# Designing a minibinder against a bacterial monooxygenase

How does a small helical protein grip a surface that mixes charged arginines, exposed backbone and a few hydrophobic side chains? Covering nonpolar atoms is generally favorable, but polar groups that lose their water need new partners. That is the problem posed by our target, an antibiotic biosynthesis monooxygenase from an Acetobacteraceae bacterium.

Here is the target: MKKIIRFAFSALFLATSTSALFVEAEAGPVAQREEQLTTVPTSKSLYAQITALPGHADEVAKLLSDLAKEIRAERGCVSFMVFRLADDPNVFHIDETYYDEAAFQAHIATEHGRKFNEAIKPLVKGGKSELFFVTPVTD

And our 92-residue starting binder: NIMTISDAKRKALRIIQKVKANLDDRAIVLEGIKKLNILAYEFFRQHEDSDNEEDPRTADELHDKVVTLENLFADFEDLTDIVDEIIDFAKS

Computed backbone of the complex, before any changes:
């Protein structure tokens, strides 16, 4: 902060030429060039498992269905898909992918996620979803 | 290069044409949805500070349509689950 303020103060002359030219030049060609030269940011992918307590599977399914619509509406959600295990309809498997770490951090900060986590606490084994963060083996 | 509205529409068209041609293939449809969500987010990020009101309007419209597509795809998967349950009942 103090160094930035001193440079900004000393660089009123530099900031005038740098800020105007830097912003226009940096926003256009530099941003495009860096995106062309770097890989796409690493997506954030995870699987979640939720095991409903006996008698609560339909309520958990409804809560998940409603939540999924909220999550799919988040900017930066790439996909959100809910499944029940074929051999045990009390067990839900969720596939989630977010564009990058920033998108994932925005996701975990949501009010709809907080409300869901609170609502499922008395309905599911262990009072929470189990999360399995993954990275791709191949693209 | 910053993606123009025309670029975004052209890319979306290529993705959705493959989806339309393969609506019976769950994996292809889901892959198309993922590609469309990525496209929508990239366009949004590139234009979130734009002074041209058409840019954020296009970002919102693309986003809303892809969210609708994903919700409908998920609802169709629920339909196939119910069909399978009836099949299992009928065979039991």
């Amino acid at each position: 902060m103090k160094k930035i303020i001193r440079f900004a103060f000393s660089a009123l002359f530099l900031a005038t030429s740098t800020s105007a030219l830097f912003v226009e030049a940096e926003a256009g060609p530099v941003a495009q060039r860096e995106e062309q030269l770097t890989t796409v940011p690493t997506s954030k992918s995870l699987y979640a498992q939720i095991t409903a307590l006996p008698g609560h599977a339909d309520e958990v399914a409804k809560l998940l269905s409603d939540l999924a619509k909220e999550i799919r509406a988040e900017r930066g959600c790439v996909s959100f898909m809910v499944f029940r295990l074929a051999d045990d309809p009390n067990v839900f498997h969720i596939d989630e992918t977010y564009y990058d770490e920033a998108a994932f951090q925005a996701h975990i900060a949501t009010e709809h996620g907080r409300k869901f986590n609170e609502a499922i606490k008395p309905l599911v084994k262990g009072g929470k979803s189990e999360l399995f963060f993954v990275t791709p083996v191949t693209d | 290069n910053i993606m123009t509205i025309s670029d975004a529409k052209r890319k979306a068209l290529r993705i959705i044409q493959k989806v339309k041609a393969n609506l019976d293939d769950r994996a292809i449809v889901l892959e198309g949805i993922k590609k469309l969500n990525i496209l929508a987010y990239e366009f949004f990020r590139q234009h979130e500070d734009s002074d041209n009101e058409e840019d954020p309007r296009t970002a919102d419209e693309l986003h809303d349509k892809v969210v609708t597509l994903e919700n409908l795809f998920a609802d169709f998967e629920d339909l196939t689950d119910i069909v399978d349950e009836i099949i299992d009942f009928a065979k039991s």

Every structure and binding outcome here is computed, with nothing measured experimentally. Each trial makes substitutions in the binder, working from the running best.

## Trial 1

We begin with R26I and E70Y. Binder Arg26 grazes target Phe83, while Glu70, on binder helix 3, forms a salt bridge with target Arg72 and hydrogen-bonds to the Phe80 backbone.

Once these are introduced, the predicted interaction weakens sharply, so we keep the starting design. No reliable pose emerges to show why.

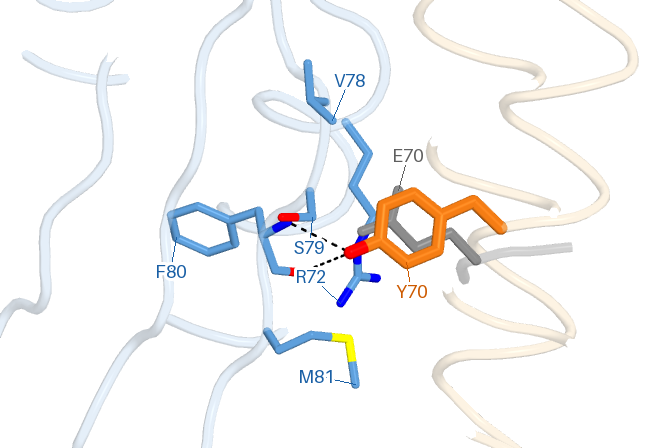
E70Y near target Arg72 and Phe80, with the old side chain gray, the new orange and target residues blue. Each close-up shows one of several predicted models, with close polar atoms joined by dashes; the discussion ignores those that don't recur across predictions.

## Trial 2

Next come I2Y, Y41E and F73Q. Binder Ile2 has no lasting contact; Tyr41, on helix 2, lies against target Arg75, Gly76 and Tyr99; binder Phe73 meets target Met81.

So altered, the binder is predicted to bind far less readily, and is dropped. It finds no convincing placement, perhaps because aromatic packing is lost.

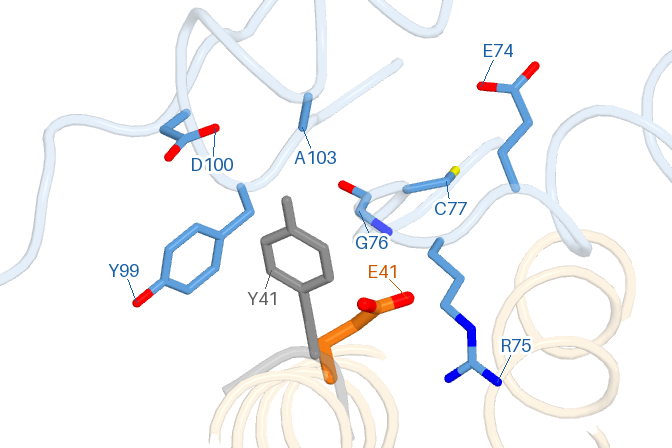
Y41E, laid onto the earlier pose, near target Arg75, Gly76 and Tyr99.

## Trial 3

Now take I2S, Q46N and D60E. Of the original residues, only Asp60, on helix 3, steadily engages the target, pairing with its Arg75.

The modelled complex is likely looser than with the running best, which stays. Binder Glu60 keeps the salt bridge, but the pose shifts and binder His63 stops packing against target Ala73. The longer acid may fit less comfortably.

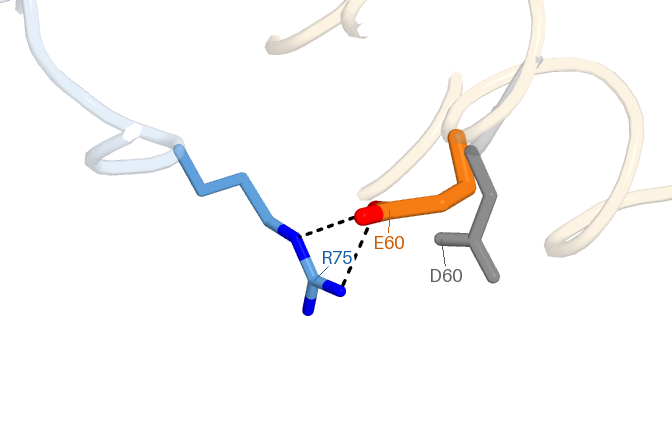
D60E beside target Arg75, with the old binder laid onto the new pose.

## Trial 4

Consider N37R and H63F. Binder Asn37, on helix 2, hydrogen-bonds to the backbone of target Val78. Binder His63, on helix 3, does likewise with target Ala73 and also touches Arg75.

With both introduced, the predicted interaction strengthens, giving a new running best. In a shifted pose, binder Arg37 hydrogen-bonds to the backbone of target Arg72, Glu74 and Cys77, while binder Phe63 covers target Ala73, Glu74 and Arg75. Arginine plausibly satisfies carbonyls exposed where the target helix ends, though we cannot credit either substitution alone.

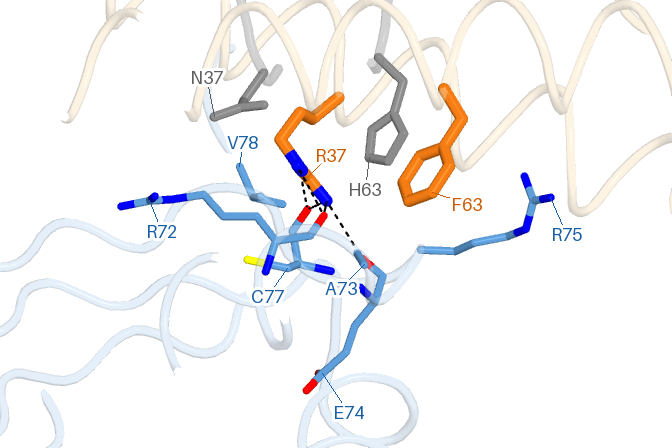
N37R and H63F among target Arg72, Ala73, Glu74, Arg75 and Cys77.

## Trial 5

We turn to Q17R, P56K and E70H. Binder Gln17 and Pro56 lack steady contacts; Glu70 engages target Arg72 and the Phe80 backbone.

The binder is now expected to bind more readily, and all three substitutions carry forward. Its His70 gives up the salt bridge, keeps the backbone bond and rests against target Arg72 and Ser79. Ring packing may help, as may removing a proline from helix 3.

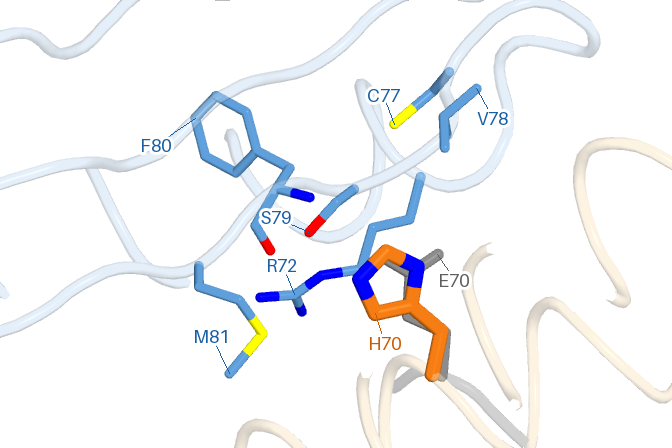
E70H beside target Arg72, Ser79 and Phe80.

## Trial 6

Next are E42N, F63Y and F73R. Binder Glu42 hydrogen-bonds to target Tyr99, binder Phe63 covers target Ala73 through Arg75, and binder Phe73 touches target Met81.

This complex is predicted to be much looser than with the running best, and we discard it. No dependable pose emerges. Placing a charge against methionine is one possible cost.

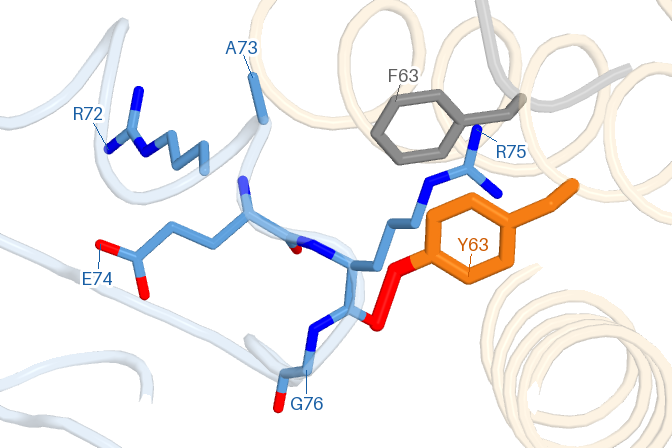
F63Y near target Ala73, Glu74 and Arg75.

## Trial 7

Here we have A21D, N71D and L72K. Binder Asn71 hydrogen-bonds to target Arg72; the other two positions have no regular partner.

Once these are made, the predicted interaction persists essentially unaltered, and the running best stays. The pose shifts, and binder Asp71 forms a salt bridge with target Arg72, whose benefit may be offset by the cost of shedding water.

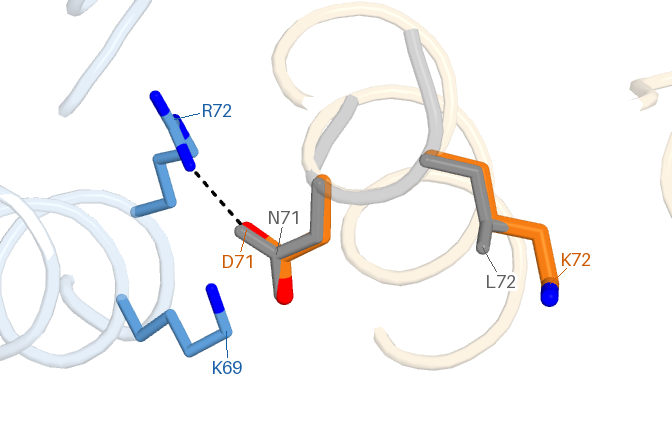
N71D and L72K with target Lys69 and Arg72.

## Trial 8

Now come K34H, H70Q and N71Y. Binder Lys34 lies against target Val78 and Ser79, binder His70 meets target Arg72, Ser79 and Phe80, and binder Asn71 bonds to target Arg72.

This binder is computed to bind far less readily, and is set aside. Its His34 and Tyr71 gain hydrogen bonds to target Ser79 and the Lys69 backbone, respectively, but its Gln70 touches only Arg72 and its Phe73 leaves target Met81. The shifted pose apparently sacrifices more than it gains.

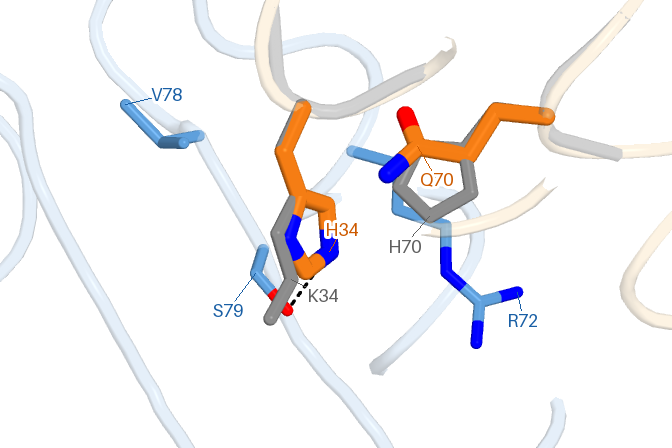
H70Q and K34H near target Arg72, Val78 and Ser79, with the old binder laid onto the new pose.

## Trial 9

Take E31R, R37F and D60N. Binder Glu31 brushes target Thr38, binder Arg37 holds the target backbone, and binder Asp60 pairs with target Arg75.

The computed complex is likely looser, so the running best stands. Binder Phe37 touches only target Val78, and binder Asn60 offers a hydrogen bond in place of the salt bridge. Either polar loss could matter.

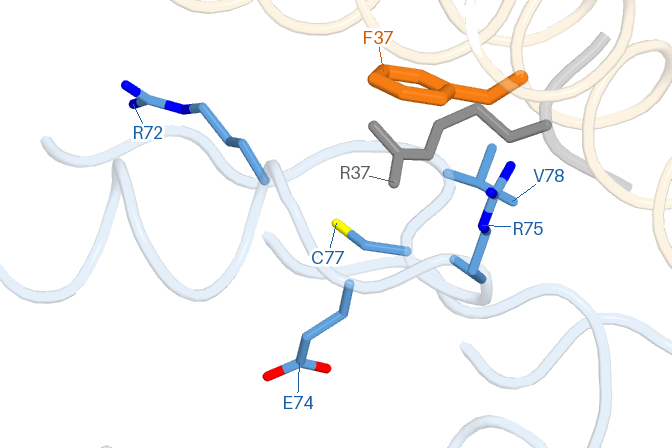
R37F near target Arg72, Glu74, Cys77 and Val78.

## Trial 10

Consider K11M and V67W. Binder Lys11, on helix 1, touches target Leu37, and binder Val67 touches target Arg72.

With these introduced, the predicted interaction weakens greatly, and neither is kept. Binder Met11 adds contact with target Arg33, and binder Trp67 with target Ala73, but helix 2 loses contacts at target Val78, Ser79 and Met81. The bulky tryptophan may lever it away from that strand.

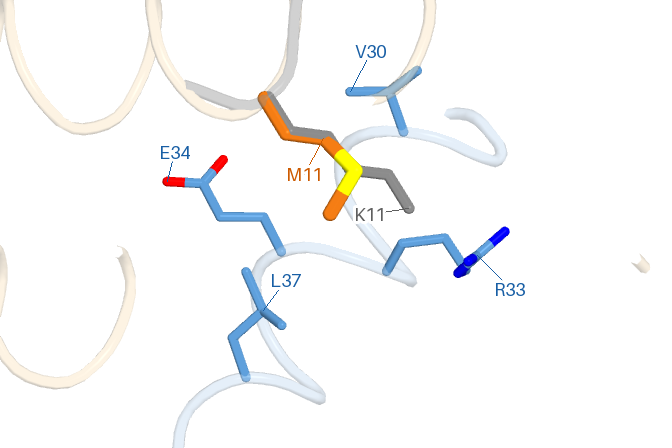
K11M near target Arg33 and Leu37, with the old binder laid onto the new pose.

## Trial 11

Next come R37N, F44W and H70Q. Binder Arg37 and His70 both bond to target backbone, while binder Phe44 leans on target Arg75.

The binder is expected to bind about as before, so the running best remains. Its Asn37 and Gln70 bond to the backbone of target Val78 and Phe80, respectively, and its Trp44 still meets Arg75. Arginine thus seems replaceable in this combination, although tryptophan could be masking a loss.

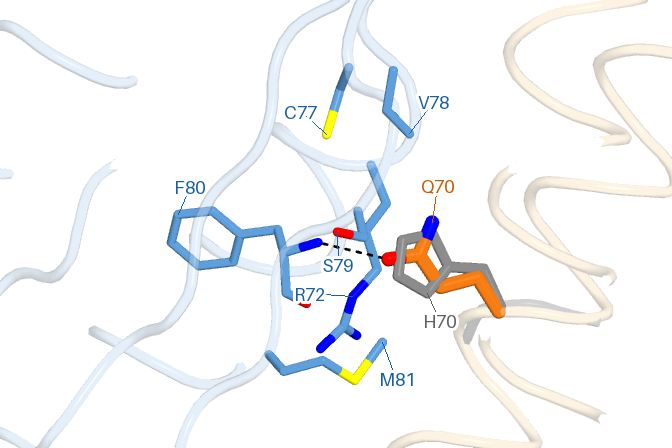
H70Q beside target Arg72, Ser79 and Phe80.

## Trial 12

We move to K34I, R37S and E42N, all on helix 2. Binder Lys34 touches target Val78 and Ser79, binder Arg37 holds target backbone, and binder Glu42 bonds to target Tyr99.

The complex is predicted to be looser than with the running best, which we retain. Binder Ser37 and Asn42 still make hydrogen bonds, but Ile34 misses target Ser79, and binder Leu30 and Ile38 leave target Met81 and Tyr99, respectively. Thinner packing may be responsible.

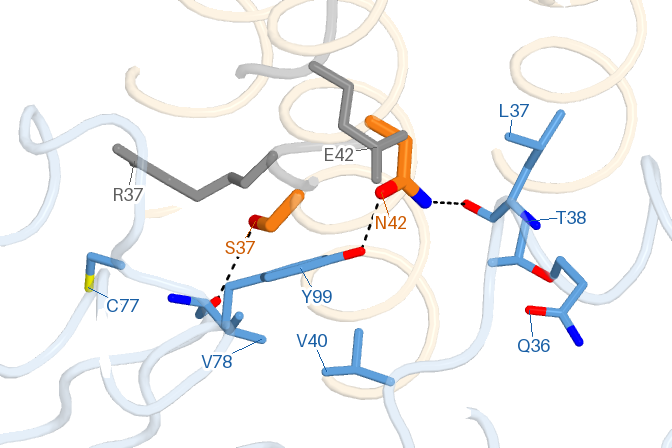
R37S and E42N near target Leu37, Val78 and Tyr99.

## Trial 13

Now take R37N, F63H and S92Q. Binder Arg37 and Phe63 engage the target's helix end and adjoining loop; the terminal Ser92 has no stable contact.

Once these are introduced, the predicted interaction weakens, and we leave them behind. The pose differs, though binder Asn37 and His63 recover their original contacts. This reversal of trial 4 supports the value of the arginine and phenylalanine together.

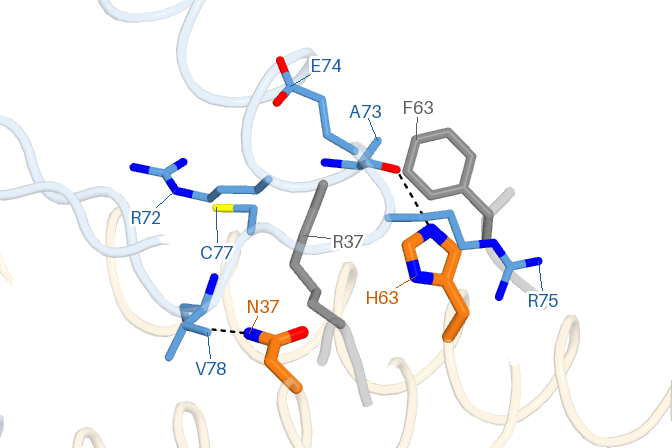
R37N and F63H among target Ala73, Arg75 and Val78.

## Trial 14

Here are K11R and F44V. Binder Lys11 rests on target Leu37, and binder Phe44 on target Arg75.

The binder is now predicted to bind much less readily, and is dropped. Its Arg11 only skims the target, and its Phe63 loses target Ala73. Binder Val44 still touches target Arg75, which gains a salt bridge from binder Glu48, but valine may cover that flat charged group less well than a ring.

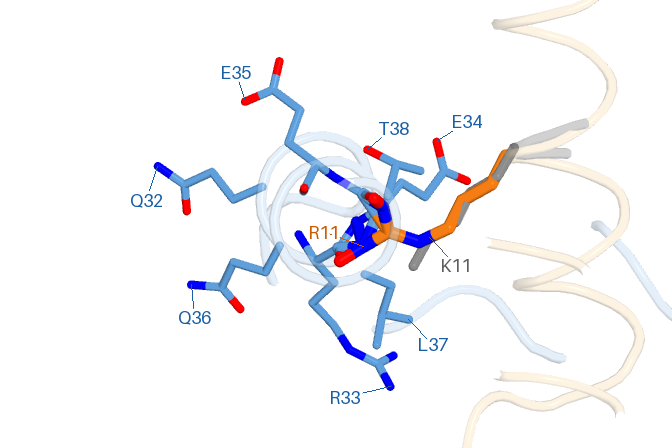
K11R near target Leu37 and Thr38, with the old binder laid onto the new pose.

## Trial 15

Consider E42V and H70Y. Binder Glu42 bonds to target Tyr99, and binder His70 meets target Arg72, Ser79 and Phe80.

The modelled complex is likely looser, leaving the running best in place. Binder Tyr70 keeps those contacts and reaches target Met81, which binder Leu30 now misses. Binder Val42 touches Tyr99 but its side chain cannot hydrogen-bond, a plausible cost.

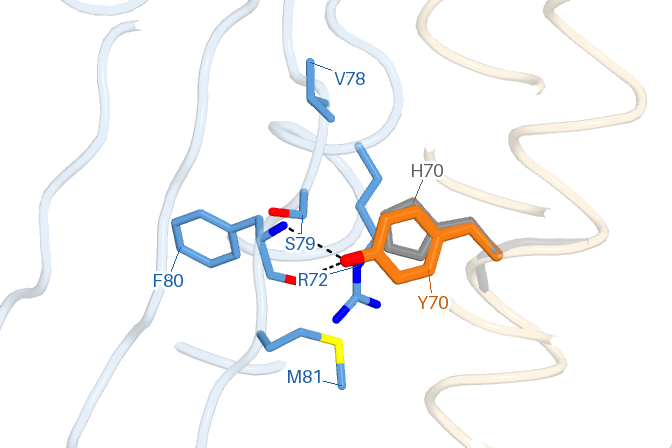
H70Y near target Arg72, Phe80 and Met81, with the old binder laid onto the new pose.

## Trial 16

Next are I38V and E42D. Binder Ile38 sits among target Leu37, Val78 and Tyr99, and binder Glu42 bonds to that tyrosine.

With both introduced, the predicted interaction is about unchanged, and neither carries forward. Binder Val38 trades target Leu37 for Pro41, while binder Asp42 keeps the hydrogen bond. Shorter side chains of similar chemistry seem tolerated here.

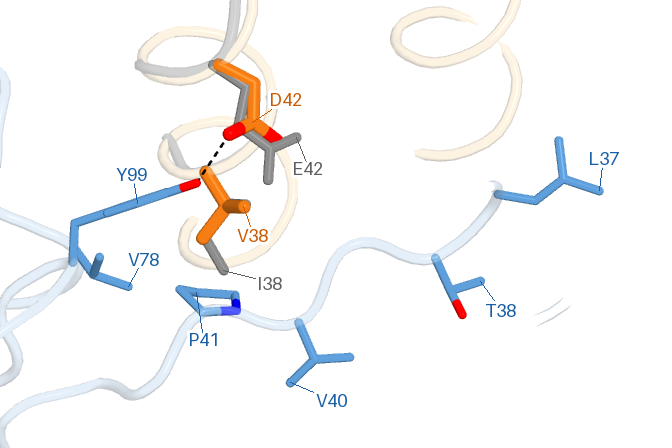
I38V and E42D near target Leu37, Pro41, Val78 and Tyr99.

## Trial 17

We turn to R37F and D75Q. Binder Arg37 bonds to the backbone of target Arg72, Glu74 and Cys77; binder Asp75 just brushes target Lys69.

This binder is expected to bind less readily, and is set aside. As in trial 9, its Phe37 touches only target Val78, and its Leu30 leaves target Met81. The repetition suggests that a ring without hydrogen-bond donors suits this position poorly.

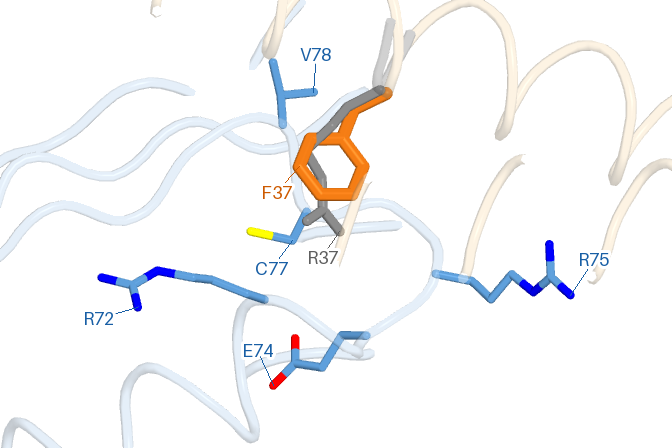
R37F beside target Arg72, Glu74, Cys77 and Val78.

## What this target wants

The overall best comes from trial 5. It carries Q17R, N37R, P56K, H63F and E70H, and is predicted to bind far better than the start, with a confidently modelled interface.

Its sequence is: NIMTISDAKRKALRIIRKVKANLDDRAIVLEGIKKLRILAYEFFRQHEDSDNEEDKRTADELFDKVVTLHNLFADFEDLTDIVDEIIDFAKS

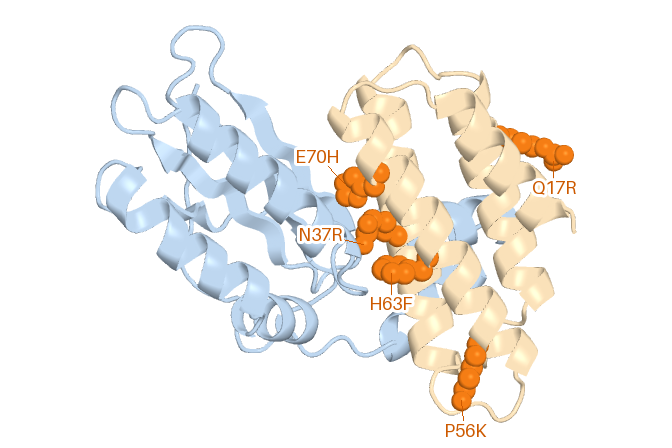
The final complex, with the target pale blue, the binder pale orange and substituted side chains as orange spheres.

The predictions favor an interface carried by binder helices 2 and 3, with hydrogen bonds to exposed target backbone. Arginine suits binder position 37, particularly alongside phenylalanine at 63, and histidine suits position 70, although Asn37 and Gln70 do about as well when combined with Trp44.

Around target Arg75, they favor aromatic rings at binder positions 41, 44 and 63, with aspartate at 60. Near target Tyr99, they favor a branched hydrophobic residue at binder position 38 and an acid at 42. Along the target strand, binder Lys34 covers Val78 and Ser79, while binder Leu30, Phe73 and Ala74 surround target Met81; every variant that loses packing on that methionine is predicted to bind more weakly.

Because substitutions come in groups, these preferences remain inferences. They argue against phenylalanine at binder position 37, bulky rings at 67 or 71, and small or charged replacements for the interface aromatics. Above all, the predictions disfavor gaining a new contact at the expense of packing that is already there.